# Single-residue changes in a minibinder against lipoprotein signal peptidase

The target is a bacterial protein annotated as lipoprotein signal peptidase, possibly one domain of it. Its site combines strands bearing mostly nonpolar residues with loops and helices rich in aspartate and glutamate.

Target sequence: MTTQTAVEQTLHWVDKVIIGENFCPFARKERDSHRIRAVATEETDNGLILQALLDEMQLLENQSNIETTLLIITNGVKDFFDYLDLVDLANRLLKQEQYEGVFQLATFHPDYMFADAPADATSHYTNRSPFPMLHIIREESLELALETFPNPENIPVRNIKHAEKLGKAFFQQLLGSHDQTK

The binder has 63 residues and two helices. The first lies against acidic helices of the target, and the second reaches the strands and loops.

Starting design: RYRERSPRFREYRRAYYSYWDEYRELRRKGGNMTPEERRRLMLLLSAIQQFQFFAVRAFFRRR

Co-folded model of the target and the binder:
Amino acid sequence: MTTQTAVEQTLHWVDKVIIGENFCPFARKERDSHRIRAVATEETDNGLILQALLDEMQLLENQSNIETTLLIITNGVKDFFDYLDLVDLANRLLKQEQYEGVFQLATFHPDYMFADAPADATSHYTNRSPFPMLHIIREESLELALETFPNPENIPVRNIKHAEKLGKAFFQQLLGSHDQTK
Amino acid sequence: RYRERSPRFREYRRAYYSYWDEYRELRRKGGNMTPEERRRLMLLLSAIQQFQFFAVRAFFRRR
Repeated sequence: MTTQTAVEQTLHWVDKVIIGENFCPFARKERDSHRIRAVATEETDNGLILQALLDEMQLLENQSNIETTLLIITNGVKDFFDYLDLVDLANRLLKQEQYEGVFQLATFHPDYMFADAPADATSHYTNRSPFPMLHIIREESLELALETFPNPENIPVRNIKHAEKLGKAFFQQLLGSHDQTK
Repeated sequence: RYRERSPRFREYRRAYYSYWDEYRELRRKGGNMTPEERRRLMLLLSAIQQFQFFAVRAFFRRR
């Protein structure tokens, strides 16, 4: 699979799962204005992936017209816990490079699993992206978003119910599974 | 880089990264974790995931 195809598949997944299904009408504005950057790395070495991450944070620092970056990891960290080890290293890189307080990282992985849910829970799919990826979020934007949701503890319950209503087949077709409705 | 966040947000960030710090220490033990430490690892992961789940959805749902 080419890096261009991986970027296109990931943005399609973002459009349908994260933005679509009327989850977030305001994210569509960001998407439509090209403020969401998606870029892939084929590196498998954690150090080289972290260099790619650093490059993207430097780009975001210098390009205020880009709201956020999805760094897509097409070949590395295929095991979910290896991916979490990479995330820990990435958080330490943010601190080392003086980006703590500027950016935060959100996580998505094809085998994402919420620790407090059964292994077969449909709610896992809300964070199962087509490829491992690091979502670089501006901390200022995150702070603003969190201020508009005064009861954040209620969001997981609502999203679990919505994921169950959509069903596994909906998510699976977006992750490269065959369309079972045709 | 010198943007100051609200005290509430800074406390939230501190808690979030403290969960990662403890997760890393337990993860480093690998197969040497006690059953209680394994349970704690999963509770820490759940806390980390709740933070990120909310943050991502709030980010995409802001007005």

All structures and binding outcomes here are predicted by computation, and none is measured. Each variant makes one change to the best design so far.

## F59Y

Binder Phe59, in the second helix, rests against target Thr68, His135, Ile137 and Ser141. Changing it to tyrosine is computed to be unfavorable, so the starting design stays. Tyr59 adds a hydrogen bond to target Glu67, but binder Phe53, Phe60 and Arg61 lose contacts, which may outweigh it.

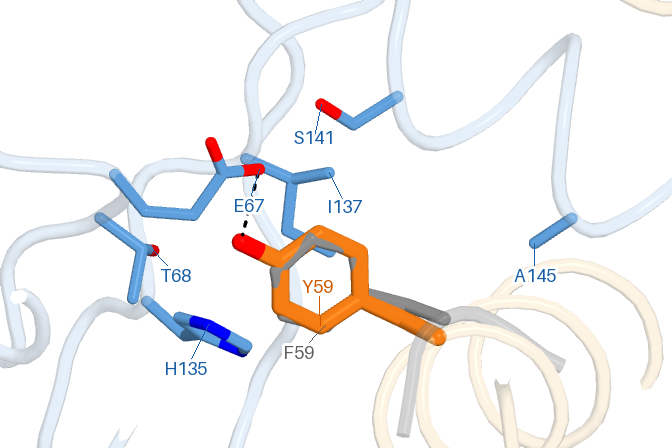
F59Y near target Glu67, Thr68 and His135, with the old side chain gray, the new one orange and target residues blue. Throughout, dashed lines are the polar contacts of just the one model drawn; the discussion ignores those that don't recur across predictions.

## F60W

Binder Phe60 touches target Ile18, Cys24, Ala27 and His135 and shares a backbone hydrogen bond with Ala27. With tryptophan here, the modelled interface improves, and the change is carried forward. Trp60 gives up target Cys24 and Ala27 but reaches Val14, Ile19 and Ile36. The larger ring probably fills this hydrophobic pocket more completely.

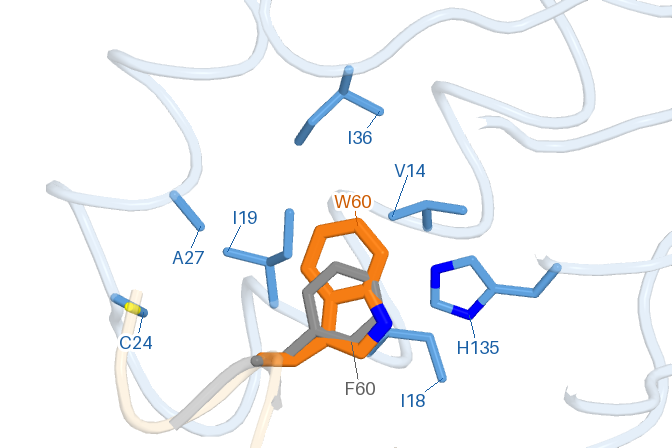
F60W among target Val14, Ile18, Ile19, Ile36 and His135.

## W20Y

In the first helix, binder Trp20 lies against target Val87 and Asp88. Tyrosine is predicted to weaken binding greatly and is not kept. The variant cannot be placed reliably on the target, so no new contacts are available to explain the loss.

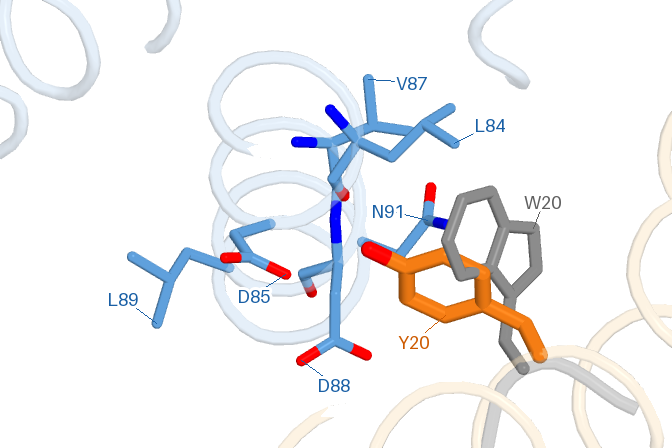
W20Y laid onto the earlier design's pose, near target Leu84, Val87 and Asp88.

## Q52E

Binder Gln52, in the second helix, hydrogen-bonds to target Thr107 and the backbone of Leu105. Glutamate is predicted to strengthen binding, making F60W+Q52E the best design so far. Glu52 loses the Leu105 bond, touches target Ala106 and bonds to both the side chain and backbone of Thr107. A carboxylate, which accepts hydrogen bonds at both oxygens, plausibly suits these donors better.

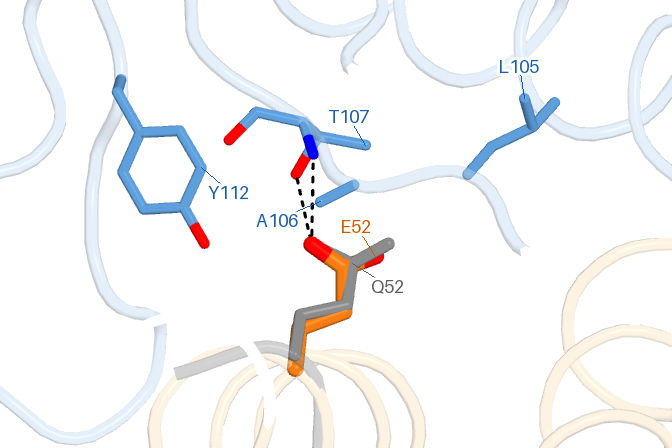
Q52E beside target Leu105, Ala106 and Thr107.

## F59Y on F60W+Q52E

Binder Phe59, now also touching target Phe26 and Glu67, again becomes tyrosine. This time the change is computed to be neutral, and phenylalanine stays. The hydroxyl again bonds to Glu67, while binder Trp60 loses target Val14 and Ile19. In both backgrounds, the new bond seems to come at the cost of neighboring packing.

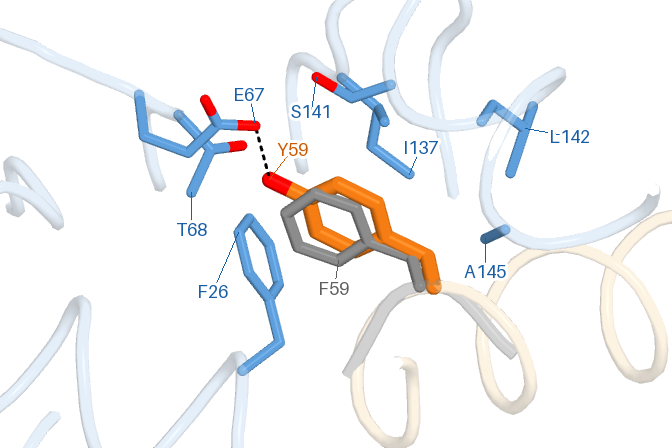
F59Y near target Phe26, Glu67, Ile137 and Leu142.

## A58V

Binder Ala58 sits against target Ala145 and Phe149. With valine in its place, the modelled interface deteriorates sharply, so alanine is retained. Val58 adds contacts with target Leu146 and Ile155, but binder Ala55, Phe59 and Arg61 lose some of theirs. The branched side chain may wedge the second helix away, and valine also favors helices less than alanine does.

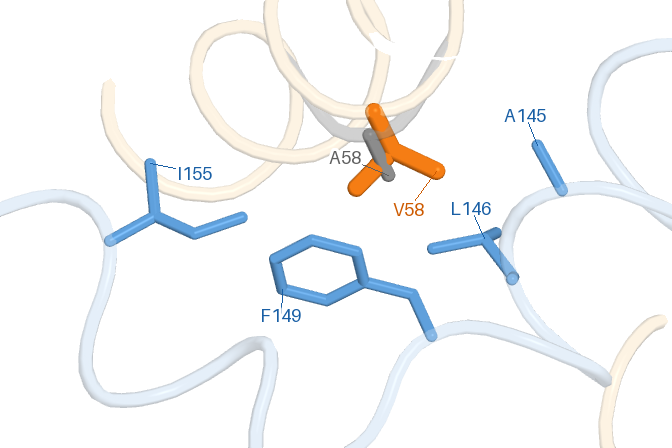
A58V with target Ala145, Leu146, Phe149 and Ile155.

## Y2H

Binder Tyr2, in the N-terminal loop, touches target Gly101. Histidine leaves predicted binding about the same and is not adopted. His2 has no lasting target contact, suggesting that the original one contributes little.

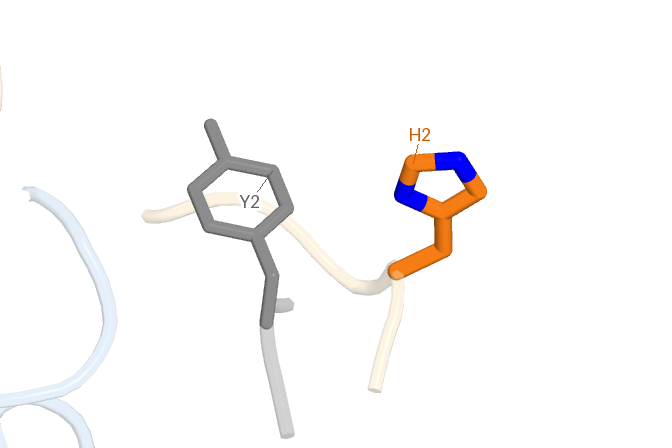
Y2H with the old binder laid onto the new pose and no target residue close enough to draw.

## V56E

Binder Val56 only grazes target Ala106, Phe108, His135, Ile137 and Leu142. A change to glutamate is computed to be neutral, and valine stays. Glu56 fits against Ala106 and Phe108 and hydrogen-bonds to His135. The cost of bringing a charge into largely nonpolar surroundings may cancel that gain.

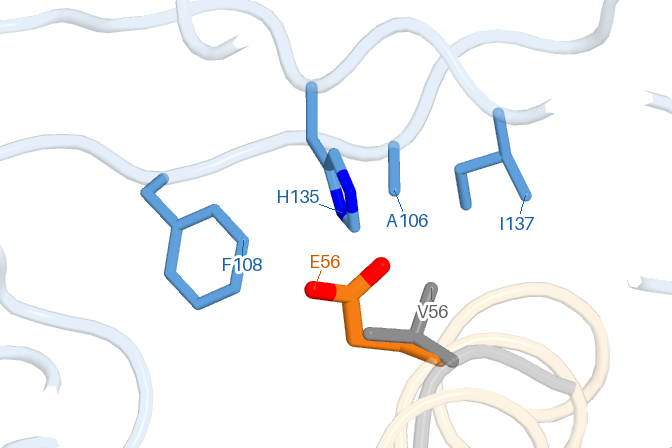
V56E facing target Ala106, Phe108, His135 and Ile137.

## E11A

Binder Glu11, in the first helix, makes no consistent contact with the target. The modelled interface is essentially unchanged with alanine, which is not carried forward. Ala11 has no partner either, as expected of a position outside the interface.

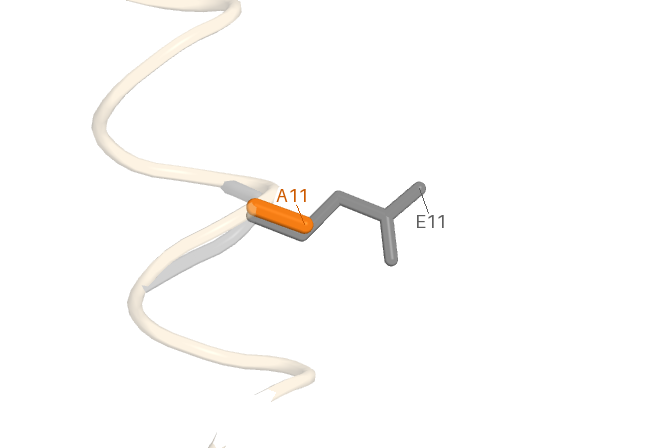
E11A, with no target residue near enough to show.

## W20Y on F60W+Q52E

Binder Trp20, still against target Val87 and Asp88, is changed to tyrosine in the newer background. The result is computed to be unfavorable, and tryptophan remains. Tyr20 keeps Val87 but loses Asp88. Its smaller ring probably covers this target helix less well, which would fit both tyrosine variants.

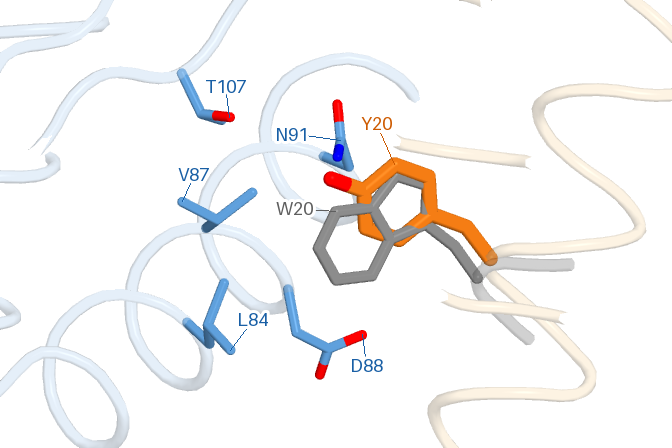
W20Y near target Leu84, Val87, Asp88 and Asn91.

## L43E

Binder Leu43, in the second helix, has no regular partner on the target. Glutamate is predicted neither to strengthen nor to weaken binding, so leucine stays. Glu43 also remains clear of the target, probably facing solvent.

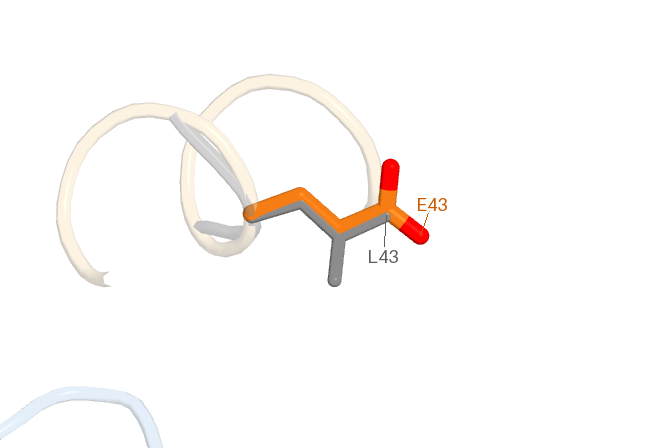
L43E, with no target residue within drawing range.

## F59H

Binder Phe59, enclosed by target Phe26, Glu67, Thr68, His135, Ile137 and Ser141, becomes histidine. The modelled interface deteriorates, and the change is dropped. His59 retains only Ile137, and binder Trp60 and Arg61 also lose contacts. A smaller, more polar ring apparently cannot fill this pocket.

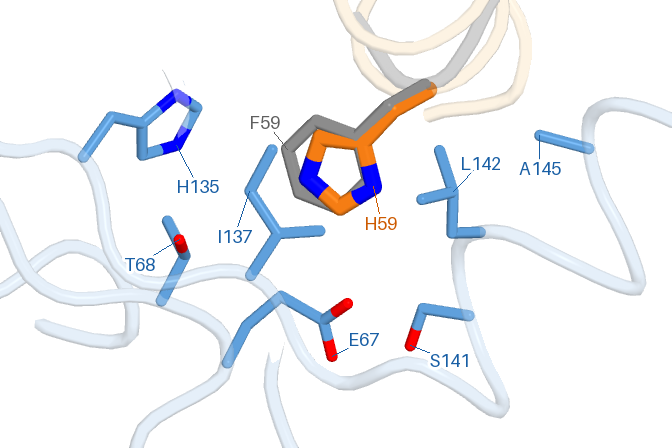
F59H among target Glu67, Thr68, His135, Ile137 and Ser141.

## Q49A

Binder Gln49, in the second helix, lies against target Tyr112 and Phe114 and hydrogen-bonds to Tyr112 and the backbone of Met113 and Ala115. Alanine is computed to be strongly unfavorable, so glutamine stays. Ala49 still touches both aromatic residues, but the hydrogen bonds vanish and the binder shifts, costing its Leu45 and Ser46 contacts with the same loop. The amide probably holds the helix in register.

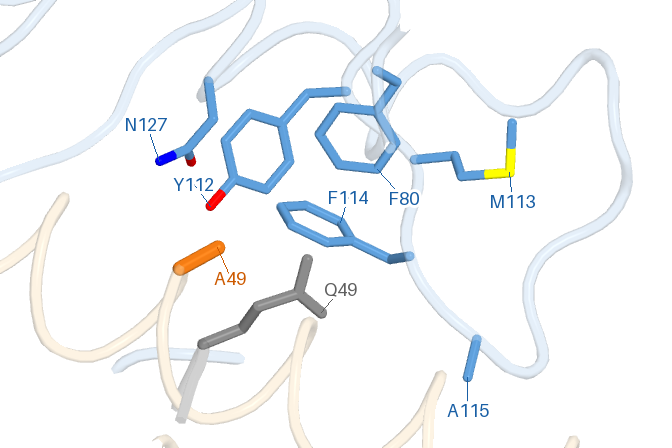
Q49A beside target Tyr112, Met113, Phe114 and Ala115.

## R1K

At the N-terminus, binder Arg1 just brushes target Glu61. Predicted binding holds level with lysine, and arginine is kept. Lys1 makes no persistent contact, so this end of the chain seems to matter little.

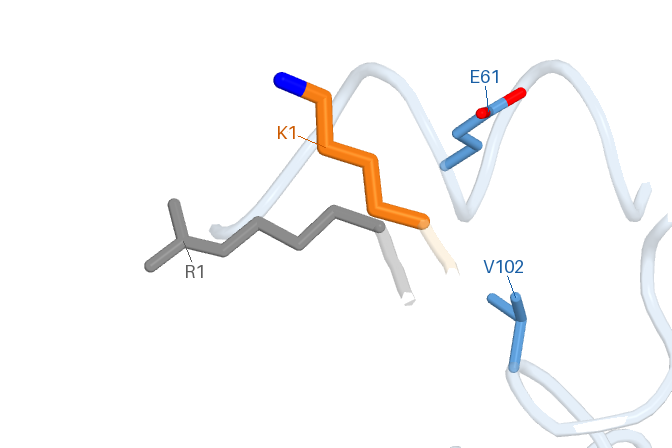
R1K near target Glu61 and Val102.

## R27I

Binder Arg27, in the first helix, forms a salt bridge with target Asp85. Isoleucine is predicted to weaken binding and is set aside. Short and uncharged, Ile27 no longer engages the target, and the missing ion pair is the likely cause.

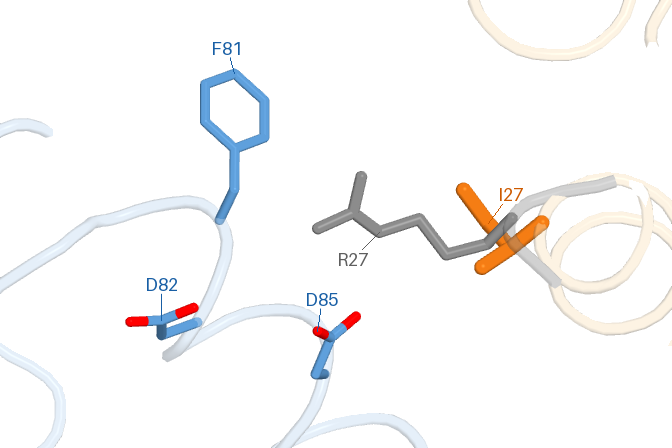
R27I opposite target Phe81, Asp82 and Asp85.

## R27Y

The same binder arginine, paired with target Asp85, becomes tyrosine. This too is computed to be unfavorable, and Arg27 remains. Tyr27 makes only glancing contact with target Phe81 and Asp85, suggesting that greater reach cannot replace the positive charge.

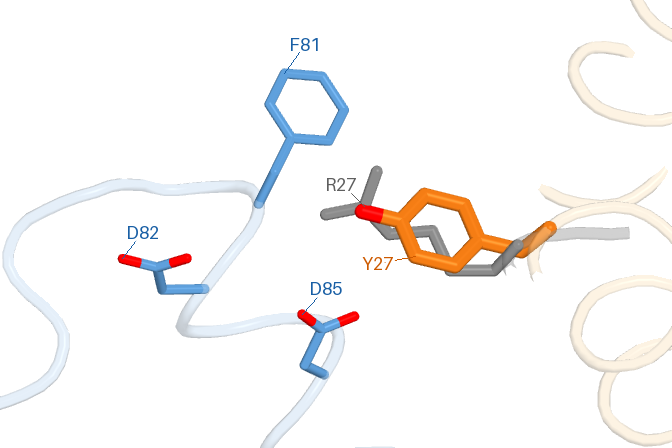
R27Y opposite target Phe81, Asp82 and Asp85.

## S46A

Binder Ser46, in the second helix, hydrogen-bonds to target Asp116. With alanine, the modelled interface fares about the same, and serine stays. Ala46 still touches Asp116 without the bond, which therefore appears dispensable.

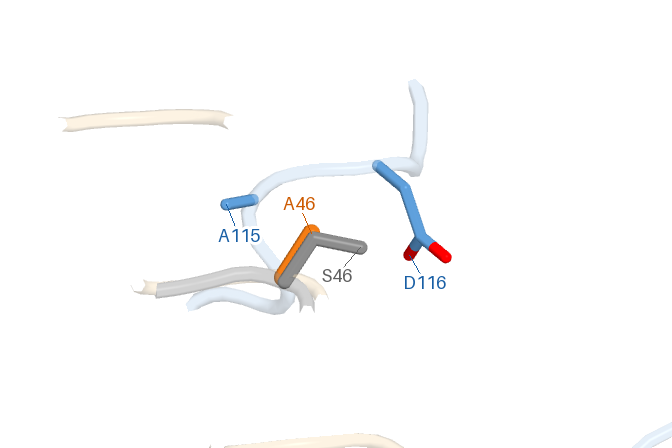
S46A beside target Ala115 and Asp116.

## F60W+Q52E and the preferences of the target

The best design overall carries F60W+Q52E. Its interface is modelled with confidence and is computed to be far more favorable than that of the starting design.

Final design: RYRERSPRFREYRRAYYSYWDEYRELRRKGGNMTPEERRRLMLLLSAIQQFEFFAVRAFWRRR

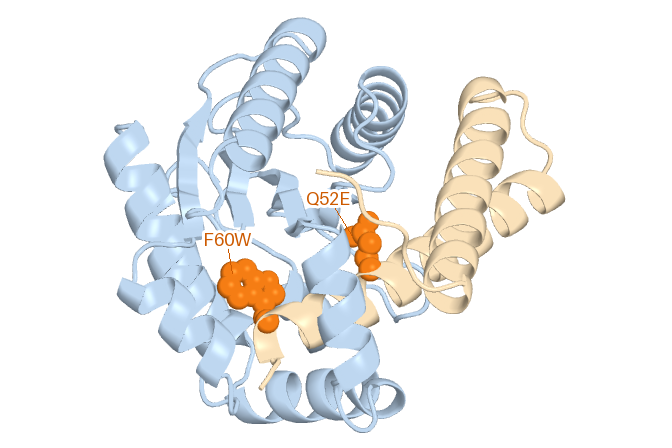
The final complex, with the target pale blue, the binder pale orange and the side chains changed by F60W+Q52E as orange spheres.

The predictions favor large aromatic side chains near the end of the binder's second helix: tryptophan at 60 for the pocket around target Ile18 and Ile36, and phenylalanine at 59, where tyrosine is at best neutral. Beside them, position 58 does much better with alanine than with valine. Earlier in that helix, the predictions favor polar groups that bond to the target's backbone, with Glu52 facing target Thr107 and Gln49 facing target Met113 and Ala115. On the first helix, they favor the broad ring of Trp20 over target Val87 and Asp88, and the positive charge of Arg27 opposite target Asp85.

Binder positions 1, 2, 11, 43, 46 and 56 each tolerate the one change tried, without predicted gain. The changes to avoid, as modelled, are smaller rings at 20 or 59, branched bulk at 58, removal of the amide at 49 and loss of the charge at 27.